The target is a response regulator from Mailhella, and the sequence shown may be only one domain of it: MEALVITPRPDFWDALRPAFAAHEASLRCVPTLEEGYALLRTSRFDLALLDLDVDTDALRKAAIGVLSINAMVNMASVCGMGEEKFHSAMEGLGLIMDLPRTPDEADIGRLLEALRVIMG
The starting binder is a nanobody, with residues numbered sequentially along the chain shown: QVQLVESGGGLVQPGGSLRLSCAASGFTFNILFMAWFRQAPGKEREGVSWLFLVIGIETYVDSVKDRFTISRHNANNTVYLQMNMLKPEDTAIYYCAADERTYSGGVLRRRLYWGQGTQVTVSS

The predicted pose of the binder on its target:
Amino acid sequence: MEALVITPRPDFWDALRPAFAAHEASLRCVPTLEEGYALLRTSRFDLALLDLDVDTDALRKAAIGVLSINAMVNMASVCGMGEEKFHSAMEGLGLIMDLPRTPDEADIGRLLEALRVIMG
Amino acid sequence: QVQLVESGGGLVQPGGSLRLSCAASGFTFNILFMAWFRQAPGKEREGVSWLFLVIGIETYVDSVKDRFTISRHNANNTVYLQMNMLKPEDTAIYYCAADERTYSGGVLRRRLYWGQGTQVTVSS
């Protein structure tokens, strides 16, 4: 299982590599949405993590951009939204969940377990 | 319980056109997308085109962009794939699919429904 992480804070995600590995997953970080899109066009990922420091409208547009390149890639956000705001703002995009802004190992585990159920 | 029935396949010459239809019945709420997939002999099933129902966007794999158009008719619960400028490499069984996503008891559940498939053969 391989995750693409679009993030301005790659050192934060590098520290979480052991949590991903514990669930038989690897990650590749890129610093910008444009670089993320370029990788999505040329490589296969099971998950795109949108760790973008942007408002919900911009996040929604970024997710639509991902789907426009690969409609089958699964997505999650990293904004720490409440359940009501997450479902309202990201309706119709099929995001698995929204993670806290500083996710820990338990948060990663919940995400990757959910991803495995979705992938079957 | 969603049921999907494809039609419109057949034999066509290169450069020709076909229109596939997918009639859906037993439609439930929370369908993320309806889509067309295809499987050529000896190959894995691959996605061709997706229609995201809530956000209203259509997406396509690069090999069919500008030749294929996905659309729907809400009154008949029917999704179409208009295929123009057909090539021998488009030969495959084409499947309609629907991706249902629901929250039940705090757990996200996904179910992917498939039609029986319709054969498209592009040959001179």
Structures and binding outcomes alike are computed by a predictive model; nothing here has been measured.

Start with Leu32 of the binder, in the first binding loop (CDR1). Its side chain rests against Leu93 and Gly94 in a loop of the target. The first variant makes the replacement L32S, exchanging a greasy side chain for a small polar one. What happens to predicted affinity?

Result: the variant ranks worse than the starting design, which stays on as the template. Ser32 has no steady contact with the target, although the binder's Arg101 now leans on target Gly94. A likely reason is that serine is too short and too polar to replace leucine's nonpolar contact.

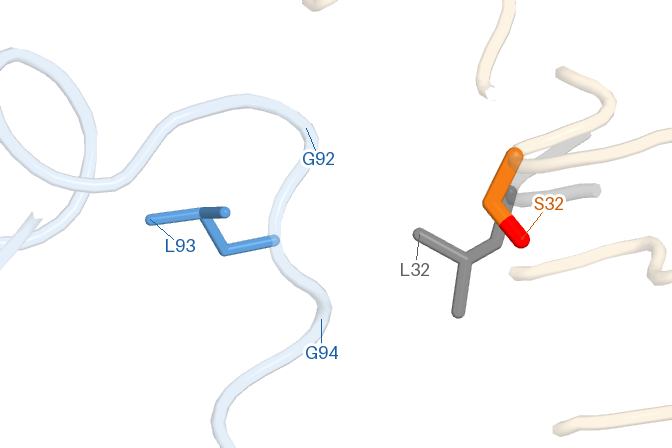
L32S in close-up, with the old side chain in gray, the new one in orange, and target residues Gly92, Leu93 and Gly94 in blue. These views use one predicted model apiece and draw its polar contacts as dashes; the text follows the consensus of the predictions, so the two can differ.

Phe52 sits in the second binding loop (CDR2), its ring against target Leu67 and Ala71. The replacement F52Y keeps the ring and adds a hydroxyl group. Does the extra polar group help, hurt or make no difference?

Result: F52Y is expected to reduce affinity, so the template is unchanged. Tyr52 still touches Leu67 and Ala71, and its side chain even gains a hydrogen bond to the backbone of Ala71. Elsewhere, the binder's Val54 loses its contact with target Glu91. Perhaps the hydroxyl is poorly suited to such nonpolar surroundings, since the new hydrogen bond does not make up the difference.

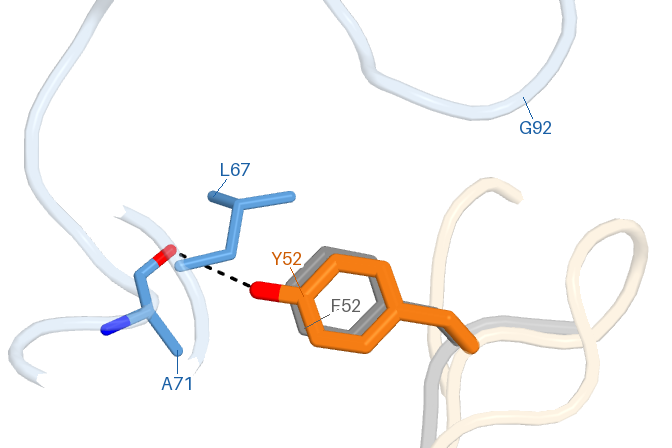
F52Y in close-up, with target residues Leu67, Ala71 and Gly92.

The next variant carries three CDR2 replacements at once: V54H, I55V and T59S. In the template, Val54 touches target Glu91 and Gly92, Ile55 touches Gly92 and Leu93, and Thr59 touches Ser68. How does the trio fare together?

Result: it ranks worse, and the template stays. His54 keeps Gly92 but not Glu91, and Val55 keeps Leu93 but not Gly92. Ser59 stays against Ser68 and adds a hydrogen bond to its backbone, while the binder's Ile57 reaches target Ile64. The lost loop contacts may matter, but three replacements made together cannot be told apart here.

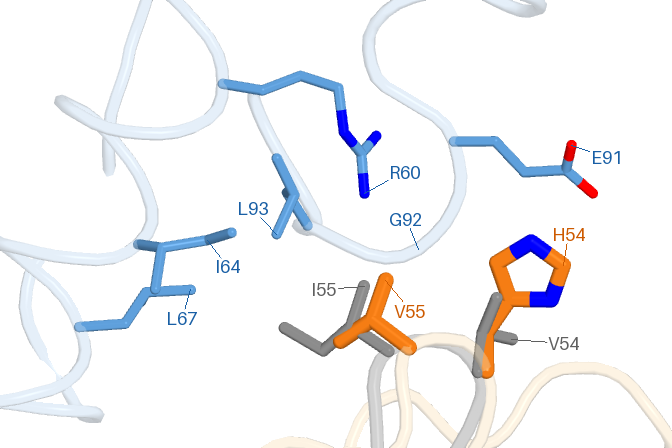
I55V and V54H in close-up, with target residues Arg60, Ile64, Leu67, Glu91, Gly92 and Leu93.

Leu108 lies in the long third loop (CDR3) and presses on target Ile118, a helix residue. L108G removes the side chain altogether. Can the loop do without it?

Result: predicted affinity is lower, and the starting design remains the template. Gly108 only grazes target Ile96 and Ile118. The binder's Arg110 picks up a hydrogen bond to the backbone of Met72, which evidently does not compensate. The simplest inference is that glycine has no side chain with which to cover the nonpolar isoleucine.

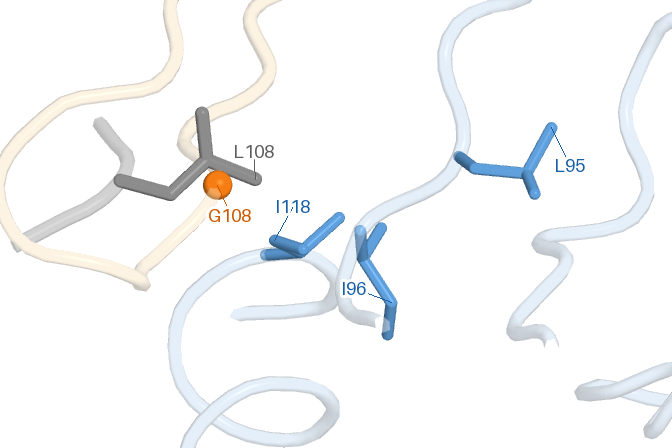
L108G in close-up, with target residues Leu95, Ile96 and Ile118.

Now I55V is tried alone. Ile55 touches target Gly92 and Leu93, and valine is the same kind of side chain, one carbon smaller. Is that carbon worth anything?

Result: the replacement is predicted to be neutral, and it is not carried forward. Val55 keeps both Gly92 and Leu93. Ile57 gains target Ile64, while Val54 lets go of Glu91. Valine probably preserves enough of the nonpolar surface. This also makes I55V an unlikely sole cause of the triple variant's drop.

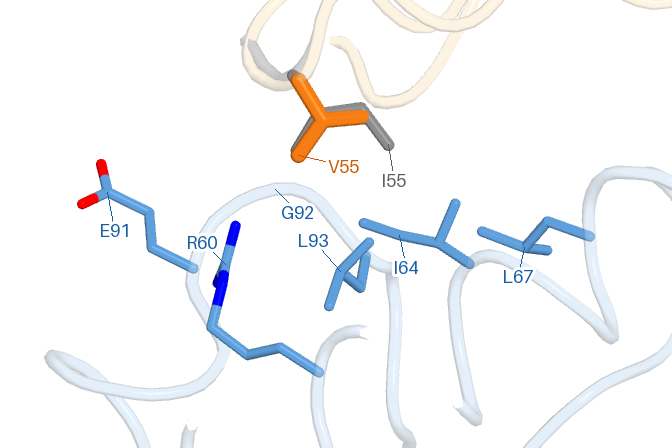
I55V in close-up, with target residues Arg60, Ile64, Leu67, Glu91, Gly92 and Leu93.

Back to Phe52, which lies against target Leu67 and Ala71. F52L keeps the position nonpolar but gives up the aromatic ring. Is greasiness alone enough?

Result: F52L ranks worse, leaving the template as it was. Leu52 holds Leu67 but loses Ala71. Its neighbors rearrange: the binder's Leu32 trades target Gly94 for Leu67, Ile55 trades Gly92 for Ile64, Val54 drops Glu91, and Arg101 settles against Gly94. Leucine, smaller than phenylalanine and without its flat ring, seems unable to cover the same patch.

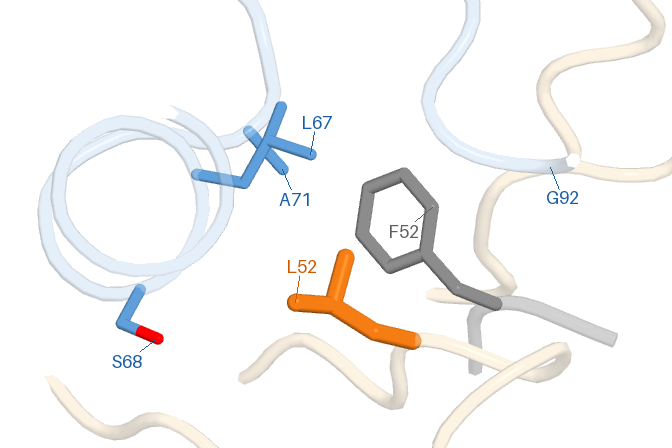
F52L in close-up, with target residues Leu67, Ser68, Ala71 and Gly92.

T59S, part of the earlier trio, now stands alone. Thr59, at the far end of CDR2, touches target Ser68. Serine keeps the hydroxyl but lacks threonine's methyl group. Does so small a trim register?

Result: it does, and the replacement is expected to reduce affinity; the template holds. Ser59 makes only glancing contact with Ser68, and Val54 again loses Glu91. The missing methyl group is the likely reason, as it takes away some nonpolar contact. T59S could therefore account for part of the trio's drop, though V54H remains untested by itself.

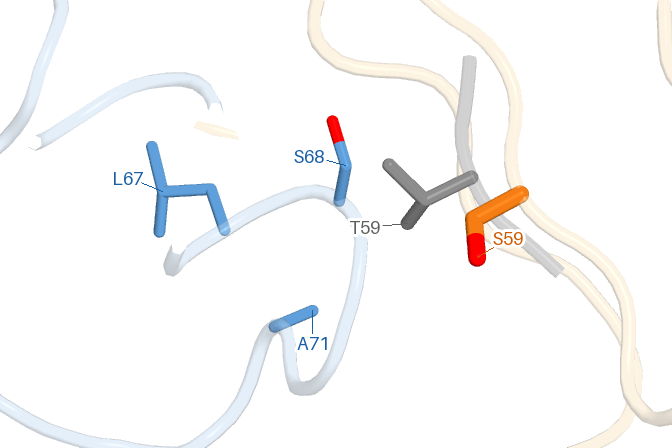
T59S in close-up, with target residues Leu67, Ser68 and Ala71.

Ser104, in CDR3, has no steady contact with the target. S104P puts a rigid, nonpolar ring there. Does the loop tolerate it?

Result: S104P is predicted to be beneficial, and the variant becomes the new template. Pro104 now rests against target His87, at the cost of Val54's contact with Glu91. A plausible reading is that the proline ring supplies nonpolar surface for the histidine where serine offers little.

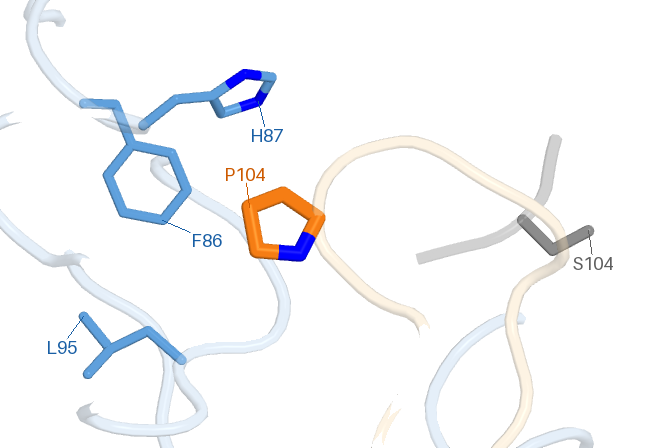
S104P in close-up, with the old binder laid onto the new pose and target residues Phe86, His87 and Leu95.

Arg109, also in CDR3, makes no steady target contact in this template. R109N replaces a long, positively charged side chain with a short, neutral one. Should a residue that touches nothing matter?

Result: predicted affinity is lower, so the S104P design is still the template. Asn109 touches nothing either, and no other contact changes. The contacts therefore do not explain the drop; the lost positive charge is one possibility, but only that.

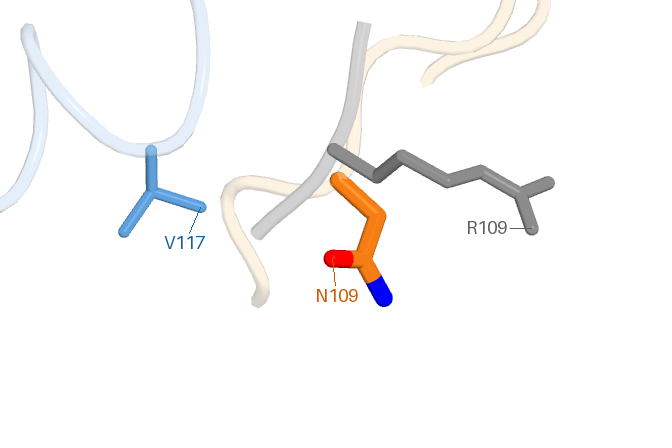
R109N in close-up, with target residue Val117.

Phe33, in CDR1, lies against target Ala71 and Met72. F33R swaps its aromatic ring for a long, charged side chain. Can arginine make itself useful here?

Result: F33R ranks far worse, and the template is kept. Arg33 does form a hydrogen bond to the backbone of Ala71, but the contact with Met72 is gone. The binder's Thr59 shifts from target Ser68 to Ala71, and Arg110 gains a hydrogen bond to the backbone of Ile118. Most likely, a positive charge is a poor substitute for a ring against nonpolar Met72.

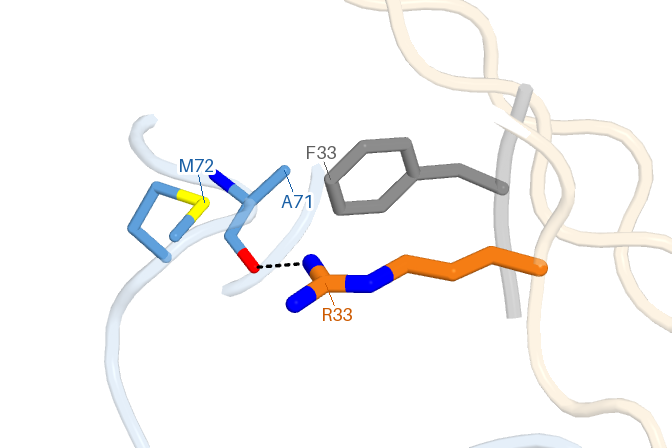
F33R in close-up, with target residues Ala71 and Met72.

Three CDR3 replacements come together next: R101K, Y103I and L112I. In the template, Arg101 hydrogen-bonds to the backbone of target Gly94, Tyr103 touches Gly94, Leu95, Ile96 and Ile118, and Leu112 just brushes Met72. What does the set do?

Result: the variant is predicted to be strongly deleterious, and the template does not change. Lys101 merely skims Gly92. Ile103 gives up all four of tyrosine's contacts and touches His87 instead. Ile112 sits more firmly on Met72, and Arg109 gains Val117, but Leu108 loses Ile118. Loss of the broad aromatic side chain at 103 may contribute, though this variant cannot separate it from the other two replacements.

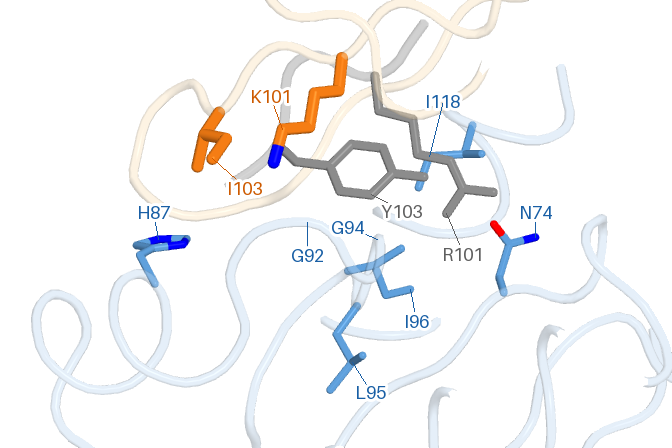
Y103I and R101K in close-up, with target residues Asn74, His87, Gly92, Gly94, Leu95, Ile96 and Ile118.

Asp99, near the start of CDR3, has no steady contact with the target. D99I exchanges its negative charge for a nonpolar side chain. Is this position free to change?

Result: predicted affinity is much lower, and the template stays put. The model no longer settles on a placement it can trust, so there are no dependable new contacts to read. Asp99 may matter to the binder's own loop rather than to the target, but the contacts cannot show this.

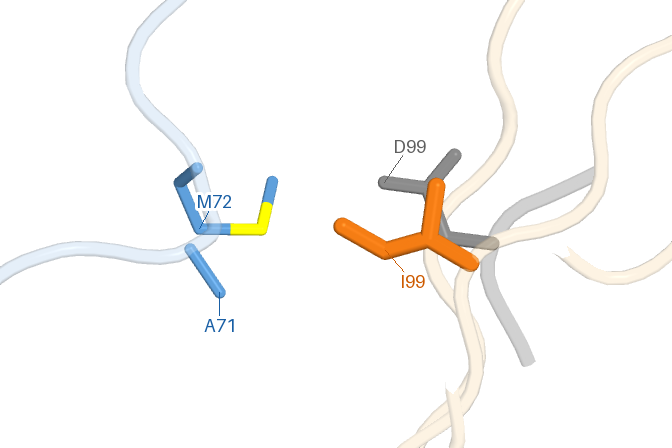
D99I in close-up, with target residues Ala71 and Met72.

Another trio follows: G56D and I57L in CDR2, with G106N in CDR3. Gly56 and Gly106 have no steady target contact, while Ile57 touches target Ile64. Do these replacements add anything?

Result: the variant ranks better and is the new template, now carrying S104P, G56D, I57L and G106N. Asp56 still touches nothing. Leu57 keeps Ile64 and adds Leu67, Asn106 lightly meets Glu83, and Arg110 gains a hydrogen bond to the backbone of Ile118. The added nonpolar contact from Leu57 fits the gain, but the three replacements are never separated, so none can claim it.

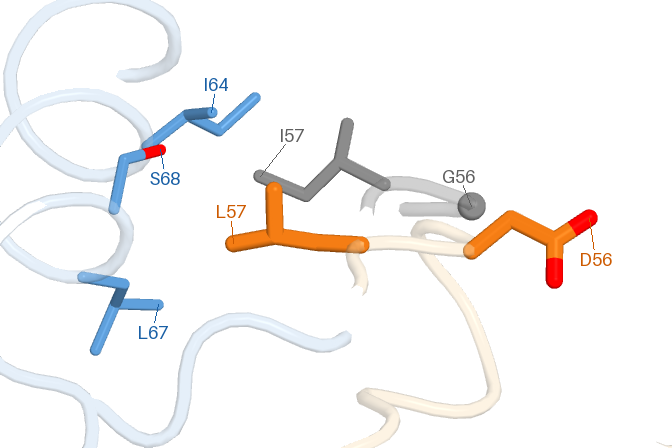
I57L and G56D in close-up, with target residues Ile64, Leu67 and Ser68.

R101K returns, this time alone and in the newer template. Arg101 hydrogen-bonds to the backbone of target Gly94. Lysine keeps the positive charge on a different side chain. Is the exchange even?

Result: R101K is expected to enhance affinity, and it joins the template. Lys101 gives up the Gly94 bond and forms a salt bridge with Glu91. Around it, the binder's Tyr103 gains target Phe86, Asn106 hydrogen-bonds to His87, and Val107 reaches Met97; Leu32 loses Leu93, and Arg110 loses its bond to the Ile118 backbone. Pairing opposite charges is the likeliest benefit. The same replacement sat in the failed trio with Y103I and L112I, so its value may depend on its surroundings.

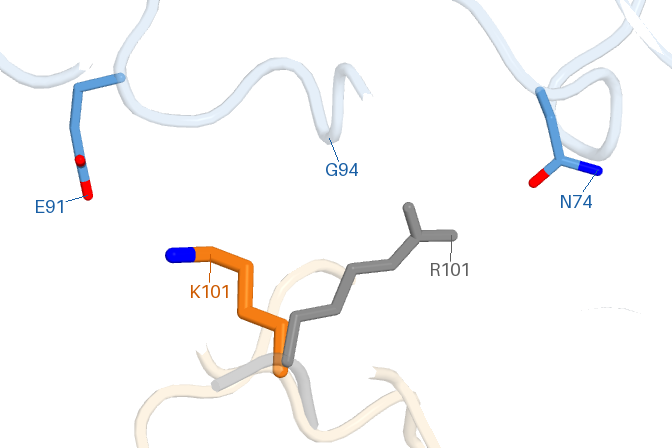
R101K in close-up, with target residues Asn74, Glu91 and Gly94.

Phe52 comes up a third time, still against target Leu67 and Ala71. F52G removes its side chain entirely. How much rides on it in the improved template?

Result: a great deal, by prediction, for F52G ranks far worse and is dropped. Gly52 has no steady target contact. The binder's Phe33 moves from Met72 to Leu67, Lys101 leans on Gly94, Leu32 loses Gly94, and Arg109 loses Val117. With no side chain at 52, the nonpolar patch probably loses its main cover.

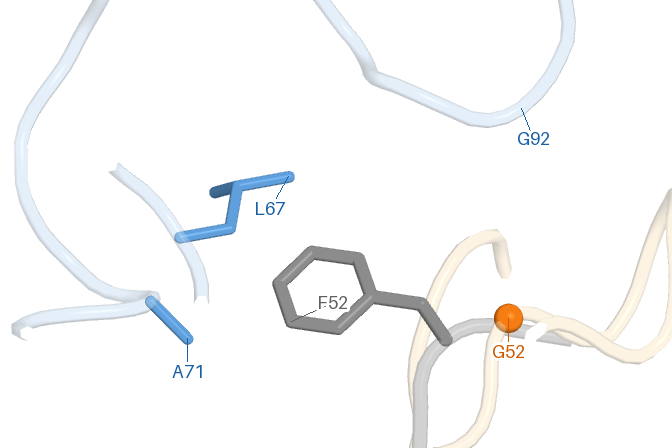
F52G in close-up, with target residues Leu67, Ala71 and Gly92.

Leu108 now does more than at the start: it touches target Gly94, Leu95, Ile96 and Ile118, and its backbone hydrogen-bonds with that of Ile96. L108S installs a small polar side chain. Can serine hold this position?

Result: the replacement is predicted to be deleterious, and the template stands. Ser108 only skims Val117 and Ile118. Val107 gains Ala114 and Val117, but Tyr103 loses its hydrogen bond to the Leu95 backbone, and Asn106 loses both Glu83 and His87. As with glycine, the probable cause is too little nonpolar side chain.

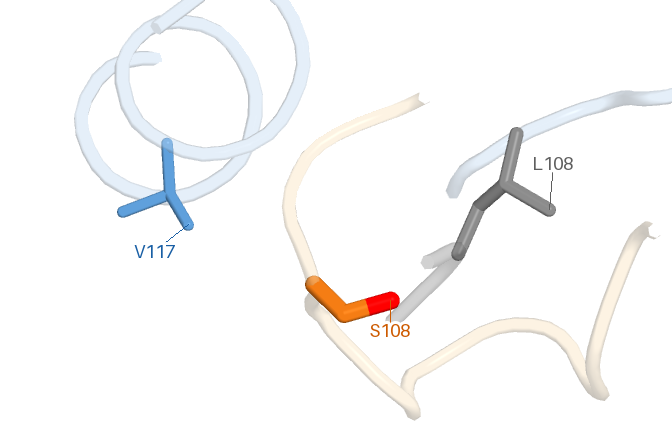
L108S in close-up, with the old binder laid onto the new pose and target residue Val117.

Finally, R109N is tried again. In the current template, Arg109 does touch the target, lying against Val117. Does the new setting alter the answer?

Result: R109N ranks far worse this time, and the template is retained. The whole pose shifts. Asn109 has no steady contact, Val107 moves onto Ile118, Tyr103 loses Phe86 and its bond to the Leu95 backbone, and Asn106 loses Glu83. Asparagine's shorter reach may explain the lost Val117 contact, but the earlier drop came without any such contact, so the full reason stays open.

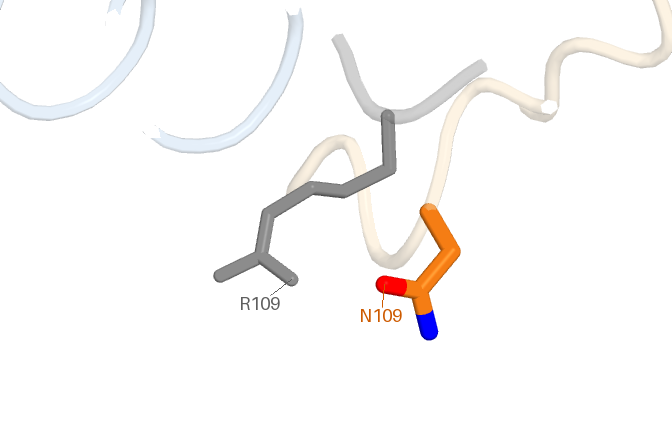
R109N in close-up, with the old binder laid onto the new pose.

The overall best is therefore the template reached with R101K. It differs from the start by G56D, I57L, R101K, S104P and G106N, and its predicted affinity is far higher than the starting design's: QVQLVESGGGLVQPGGSLRLSCAASGFTFNILFMAWFRQAPGKEREGVSWLFLVIDLETYVDSVKDRFTISRHNANNTVYLQMNMLKPEDTAIYYCAADEKTYPGNVLRRRLYWGQGTQVTVSS

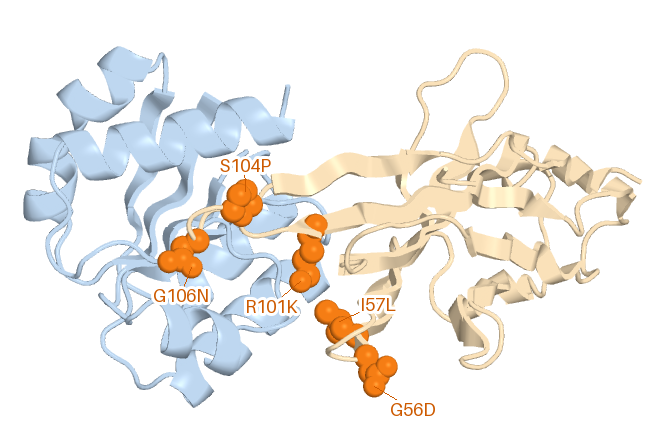
The whole final complex, with the target in pale blue, the binder in pale orange, and the side chains that differ from the start shown as orange spheres.

What does this target want from a binder? The predictions favor nonpolar side chains over its greasy surface. Position 52 should stay phenylalanine, against target Leu67 and Ala71: tyrosine, leucine and glycine all rank worse. Position 33 favors an aromatic ring near Met72 and should not carry arginine's charge. Leucine is preferred over serine at 32, by the Gly92 to Gly94 loop, and over glycine or serine at 108, by Leu95, Ile96 and Ile118. Position 55 accepts isoleucine or valine, while 59 favors threonine over serine.

Polar and charged groups help where they find a partner. Lysine at 101 is favored opposite Glu91 in the final setting, and proline at 104 suits His87. Leucine at 57 and asparagine at 106 make sensible contacts, but their benefit is shown only jointly with aspartate at 56. Tyrosine at 103 looks worth keeping, though it was changed only alongside other residues. Finally, the predictions advise against R109N and D99I, even though contacts alone do not fully explain why: a residue that seems idle at the interface may still matter.